How can a small protein grip a surface that combines an exposed strand edge, nonpolar patches and charges of both signs? The target, an iron-sulfur cluster biosynthesis family protein from Bacillales, poses this problem to a 78-residue minibinder, which pairs a strand with that edge and rests two helices alongside. Every structure and binding effect described here is a computed prediction, not a measurement.

Target sequence: MNLSIKQGDTRHAIKAALKDAKGNVVDLTGARVRFVMAKSFTSRMIDREVPIVDNQVMVVFEPGETDEAGKMMAEFRVTYPDGKTETFPTESYITISIQKTLGGV

Starting binder: SDREVVLSLAPYGPELLQFLKRYLRSQRARYLRIGLSEEFVTRQERKMAEAGDDADKLLPVLREINREVRAALARLAQ

The predicted pose of the binder on its target:
């Protein structure tokens, strides 16, 4: 699972559909979703709640969040209304490749 | 099989901005419950209304709210 963006780009949101093991988009009614993006297991770049609209999750980048180039790993953690949690994806991570610009940020 | 994620990039067009406004409005009660002040929330609602379909005006509102939510949640965890 890969997504590429250019260093410093903030003009697009990431839109995500979270699918269960049967391939159905999960019902996020009343849920909260946390997005984590990290350079390493000890160096988190982003760790915050993200908006949900129509069972889709939106990652809206803040200034500076795409400024460091690199191959980042990411995941979503859902907390359902009953307090139970799931992490998406189950296997591995989302890879977000932040490509270095020629001109810098 | 395993849980998966389908990703795409979405530009800040009018539809996405309206979705963000709906989301922010839906969160008012929770923001107050976790300790954001009514003055702050009302000010952000005014800024959101004034932003219209202008991403340069709306995204700072989300950023300010995110900052205060993170601070409020950190205080509750102490």
């Amino acid at each position: 699972m890969n997504l590429s963006i250019k260093q410093g780009d903030t003009r697009h949101a990431i839109k995500a559909a979270l699918k269960d093991a049967k391939g159905n988009v999960v019902d996020l009614t009343g849920a909260r979703v946390r997005f984590v993006m990290a350079k390493s297991f000890t160096s988190r770049m982003i760790d915050r709640e993200v908006p949900i609209v129509d069972n889709q999750v939106m990652v809206v980048f803040e200034p500076g969040e795409t400024d460091e180039a690199g191959k980042m790993m990411a995941e979503f953690r859902v907390t359902y209304p009953d307090g139970k949690t799931e992490t998406f994806p189950t296997e591995s991570y989302i890879t977000i490749s932040i490509q270095k610009t020629l001109g810098g940020v | 099989s395993d849980r998966e994620v389908v990703l795409s990039l979405a530009p800040y067009g009018p539809e996405l901005l309206q979705f963000l406004k709906r989301y922010l409005r839906s969160q008012r009660a929770r923001y107050l419950r976790i300790g954001l002040s009514e003055e702050f929330v009302t000010r952000q609602e005014r800024k959101m209304a004034e932003a219209g379909d202008d991403a340069d005006k709306l995204l700072p509102v989300l950023r300010e709210i995110n900052r205060e939510v993170r601070a409020a949640l950190a205080r509750l965890a102490q």

## Candidate 1: Position 11

Binder P11 ends the strand, against target H12. Does P to E at position 11 damage the interface?

Prediction: No, binding likely holds. Glutamate also touches H12, suggesting that the proline ring is dispensable. The starting design is kept.

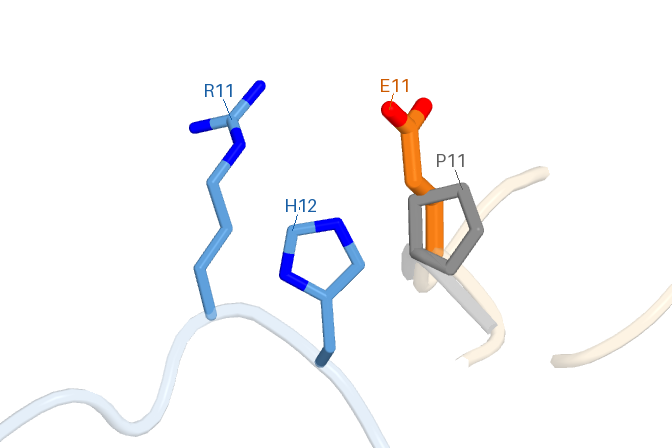
P to E at position 11 near target R11 and H12, with the old side chain gray, the new one orange and target residues blue. These views use one predicted model apiece and draw its polar contacts as dashes; a bond that most other predictions lack is treated as absent in the text.

## Candidate 2: Positions 12 and 23

Binder Y12 touches target R11, H12, A13 and V60, while Y23, in the first helix, meets target P51 and I52. Is a candidate with Y to R at position 12 and Y to L at position 23 worse than the best design so far?

Prediction: Yes, far worse. Binder R12 loses the tyrosine's packing and sits near the like charge of target R11; binder L23 touches target P51 and V53. Lost packing and repulsion may both contribute, but neither mutation is tested alone.

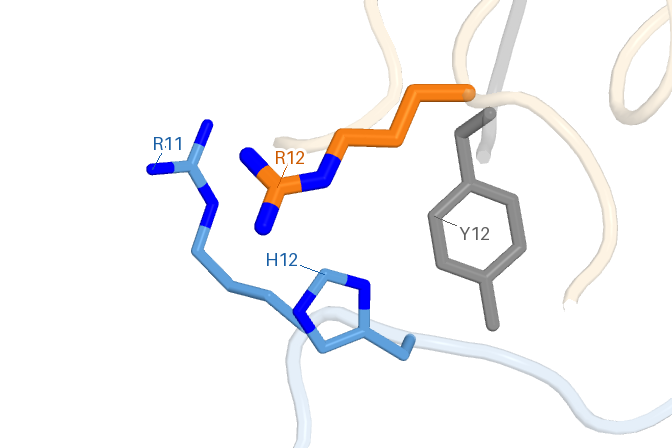
Y to R at position 12 near target R11 and H12, with the old binder overlaid on the new pose.

## Candidate 3: Position 62

Binder L62, in the third helix, rests against target V60. Does L to K at position 62 tend to improve or spoil binding?

Prediction: It tends to spoil it badly. No reliable bound arrangement emerges, plausibly because a charged group is costly to bury against valine.

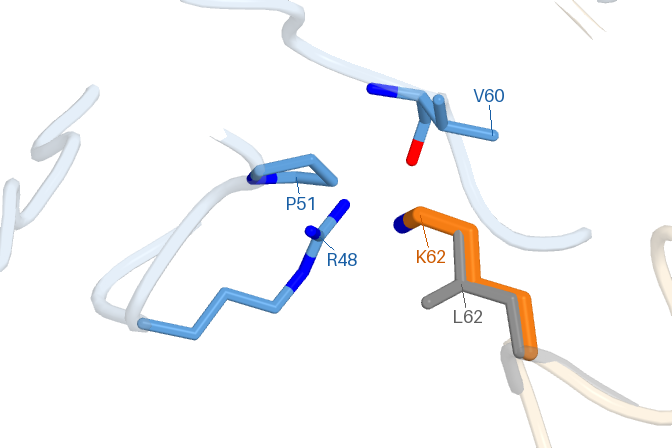
L to K at position 62 near target R48, P51 and V60, with the variant overlaid on the earlier pose.

## Candidate 4: Position 23

Binder Y23 lies against target P51 and I52. Is Y to I at position 23 likely to hurt the interaction?

Prediction: Yes, it likely hurts severely. The binder cannot be placed with confidence. Isoleucine is nonpolar, but may lack the reach and flat face this patch needs.

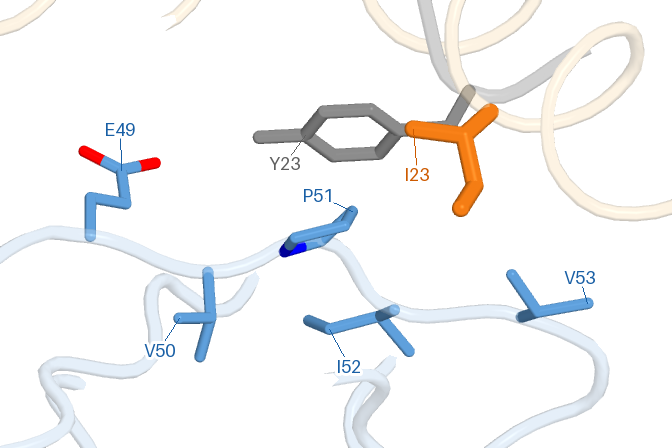
Y to I at position 23 near target P51, I52 and V53.

## Candidate 5: Positions 22 and 23

Binder R22 forms a salt bridge with target D54, and binder Y23 covers target P51 and I52. Do R to H at position 22 and Y to D at position 23 damage the interface?

Prediction: Yes, binding likely suffers greatly. The new contacts are uncertain. Every candidate lacking Y23 fares badly, so its loss may suffice, though histidine's share is unknown.

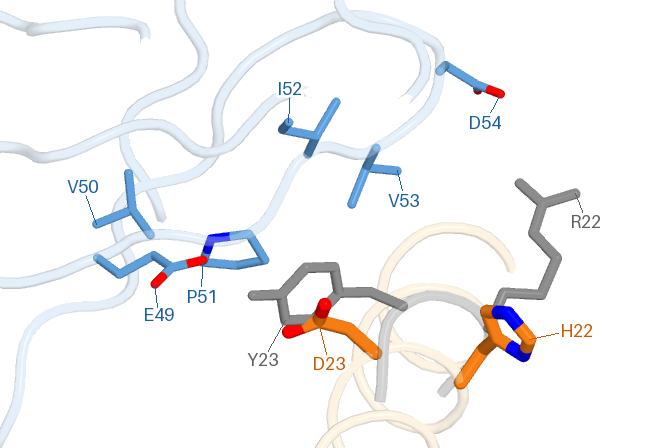
R to H at position 22 and Y to D at position 23 near target P51, I52 and D54.

## Candidate 6: Position 9

On the binder strand, L9 nestles among target L3, I5 and H12. Is the candidate with L to F at position 9 worse at binding?

Prediction: Yes, worse. Phenylalanine touches the same residues, so the contacts do not explain the decline; its rigid ring may fit less comfortably.

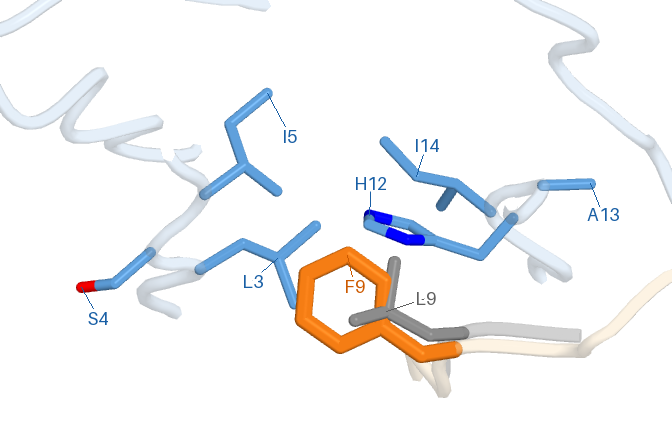
L to F at position 9 near target L3, I5 and H12.

## Candidate 7: Position 4

Binder E4 and target K19 share a backbone hydrogen bond. Does E to Q at position 4 improve or spoil binding?

Prediction: It seems to do neither. The bond persists, as expected of a contact that needs no side chain. E4 stays.

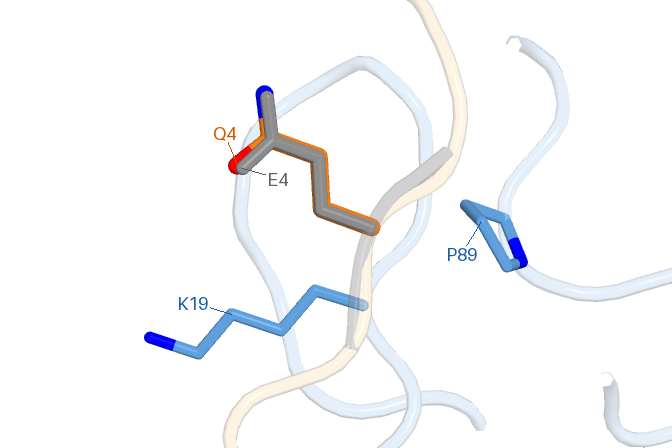
E to Q at position 4 near target K19 and P89.

## Candidate 8: Position 2

Binder D2, in a loop, touches target T90 and the similarly negative E91. Is D to N at position 2 likely to hurt the interaction?

Prediction: No, it probably stays the same. Asparagine removes the like charge and hydrogen bonds to E91, perhaps worth little near a flexible chain end. The starting design remains the best so far.

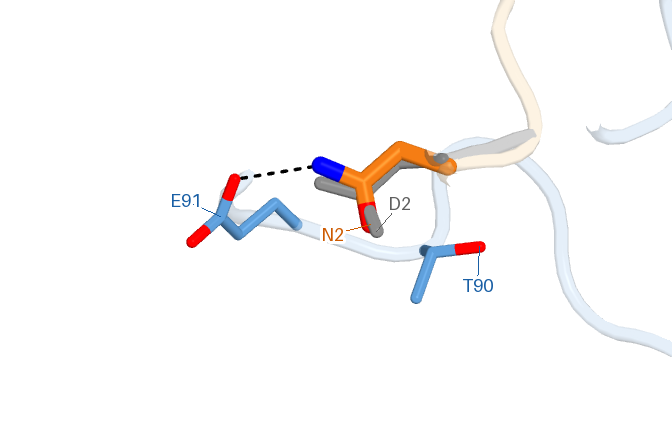
D to N at position 2 near target T90 and E91.

## Candidate 9: Positions 6 and 10

Binder V6 and A10 pair with the backbone of target A17 and A13, and touch target K19 and K15, respectively. Do V to E at position 6 and A to V at position 10 damage the interface?

Prediction: No, they likely benefit binding, and both are carried forward. With the pairing intact, binder E6 adds a salt bridge to target K19, and binder V10 reaches target M58. Either charge pairing or fuller packing could account for the gain.

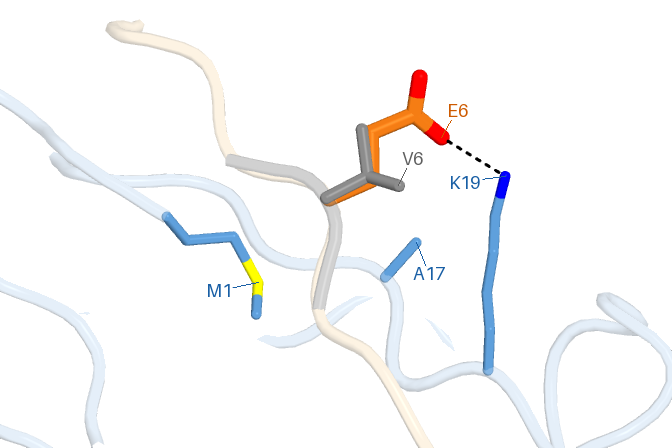
V to E at position 6 near target M1, A17 and K19.

## Candidate 10: Position 7

Binder L7 lies against target A16 and I94. Is the candidate with L to R at position 7 worse than the best design so far?

Prediction: No, they are comparable. Arginine keeps those contacts, reaches target M1 and L3, and hydrogen bonds to the M1 backbone. Its hydrocarbon stem probably stands in for leucine. L7 stays.

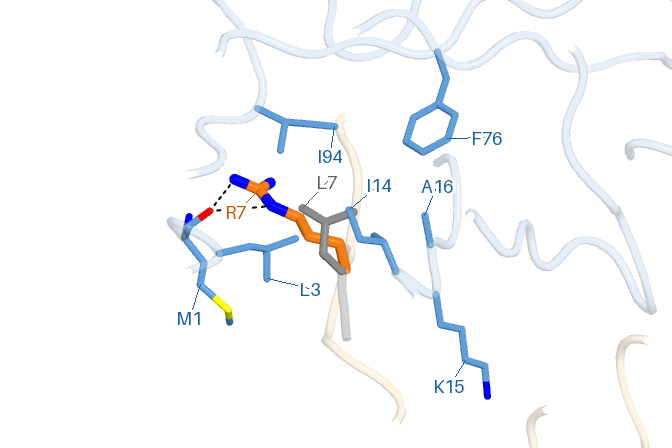
L to R at position 7 near target M1, L3, A16 and I94.

## Candidate 11: Position 70

Binder R70, in the third helix, starts out near target R48 and E62 but has no stable contact in the best design so far. Does R to E at position 70 improve or spoil binding?

Prediction: It tends to improve it, and the mutation is kept. Glutamate forms a salt bridge with target R34, touches R48 and hydrogen bonds to the E49 backbone. Removing a positive charge near the target's arginines may matter more than these new bonds.

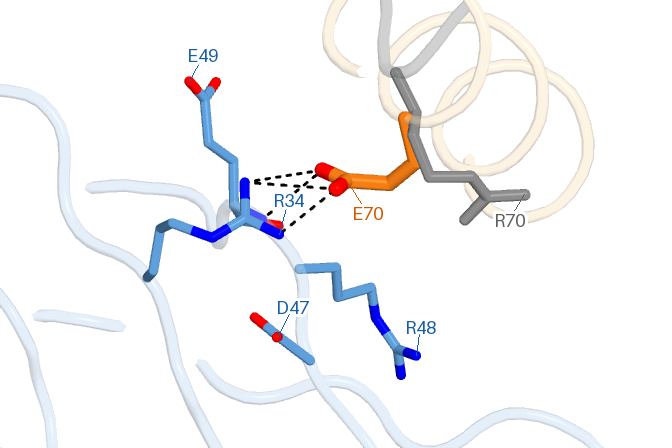
R to E at position 70 near target R34, R48 and E49.

## Candidate 12: Position 7

Binder L7 still touches target A16 and I94. Is L to M at position 7 likely to hurt the interaction?

Prediction: No, it probably stays the same. Methionine keeps both contacts and adds target I14. The site seems to accept several long side chains, and L7 is retained.

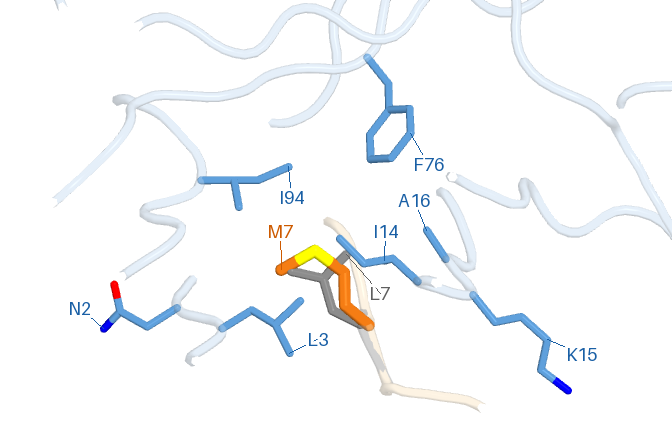
L to M at position 7 near target I14, A16 and I94.

## Candidate 13: Position 19

Binder F19, in the first helix, leans on target V53. Does F to G at position 19 damage the interface?

Prediction: No, it likely benefits binding, and G19 is carried forward. Glycine hardly reaches V53, but binder L59, L62 and R63 gain contacts with target V60, P51 and P63, respectively. Removing the ring may let the third helix settle closer.

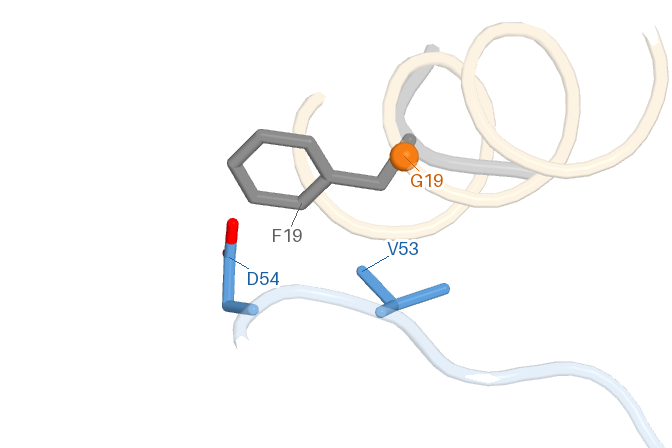
F to G at position 19 near target V53 and D54.

## Candidate 14: Position 70

Binder E70 engages target R34, R48 and E49. Is the candidate with E to P at position 70 worse at binding?

Prediction: No, it is comparable. Proline makes no lasting contact, while binder R67 gains a salt bridge with target E62. This suggests that the earlier benefit comes largely from losing arginine, though the new bridge may compensate. E70 stays.

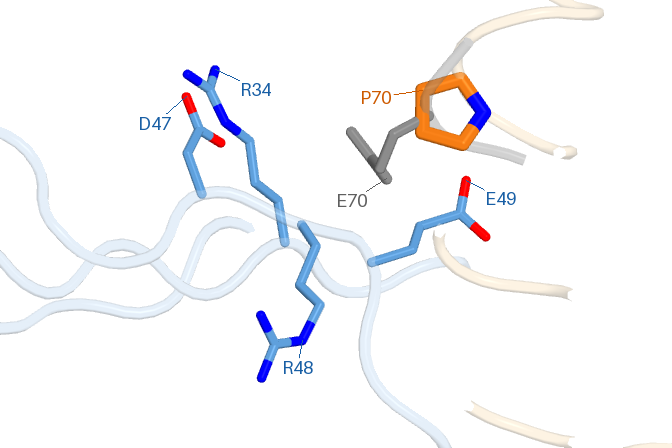
E to P at position 70 near target R34, R48 and E49.

## Candidate 15: Position 8

Binder S8 pairs with the backbone of target K15. Does S to E at position 8 improve or spoil binding?

Prediction: It seems to do neither. Glutamate adds a salt bridge to K15, perhaps offset by the cost of shedding water. S8 stays.

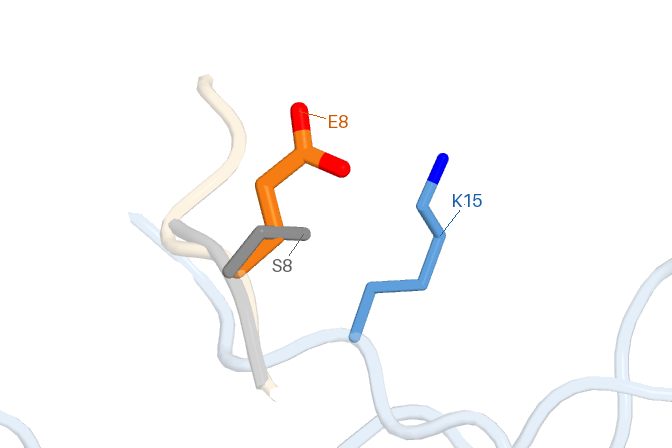
S to E at position 8 near target K15.

## Candidate 16: Positions 6 and 10

Binder E6 forms a salt bridge with target K19, and binder V10 touches target K15. Are E to V at position 6 and V to Y at position 10 likely to hurt the interaction?

Prediction: No, it probably stays the same, and neither is kept. The backbone pairing survives, the bridge disappears, and binder Y10 reaches target M58. The bridge may be dispensable, or tyrosine may make up for it.

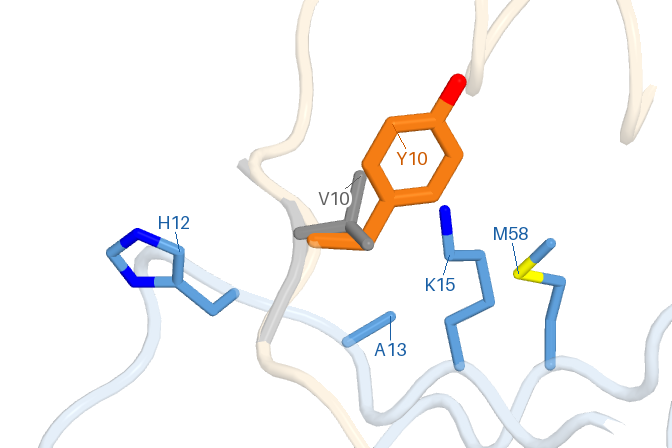
V to Y at position 10 near target A13, K15 and M58.

## What this target wants

The best design overall is candidate 13, predicted to bind far better than the start. It carries V to E at position 6, A to V at position 10, F to G at position 19 and R to E at position 70.

Final binder: SDREVELSLVPYGPELLQGLKRYLRSQRARYLRIGLSEEFVTRQERKMAEAGDDADKLLPVLREINREVEAALARLAQ

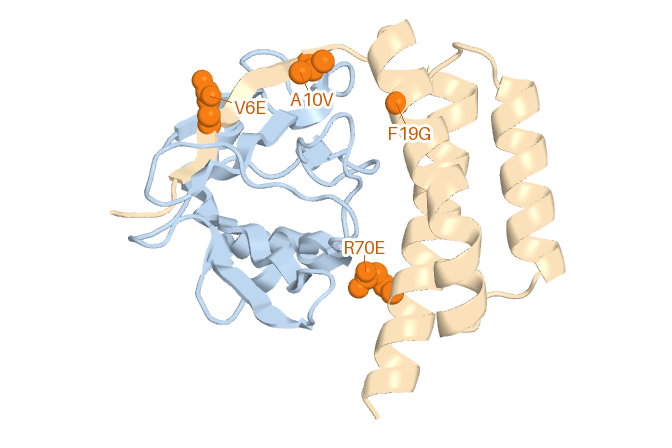
The final complex, with the target pale blue, the binder pale orange and side chains that differ from the start as orange spheres.

The predictions favor a binder strand whose backbone pairs with the target through positions 4, 6, 8 and 10. Between these, leucine is preferred to phenylalanine at 9, while 7 accepts leucine, methionine or arginine. Binder E6 with V10 does about as well as V6 with Y10. Binder R3 and V5 also make broad contacts, but are untested.

On the helices, the predictions favor tyrosine at 23 and leucine at 62 against the target's nonpolar P51, I52 and V60, with glycine rather than phenylalanine at 19. Binder Y12 seems worth keeping, though it is never changed alone. They disfavor lysine at 62 and arginine at 70, where glutamate and proline serve similarly. Extra polar contacts at 2 and 8 bring no clear predicted gain.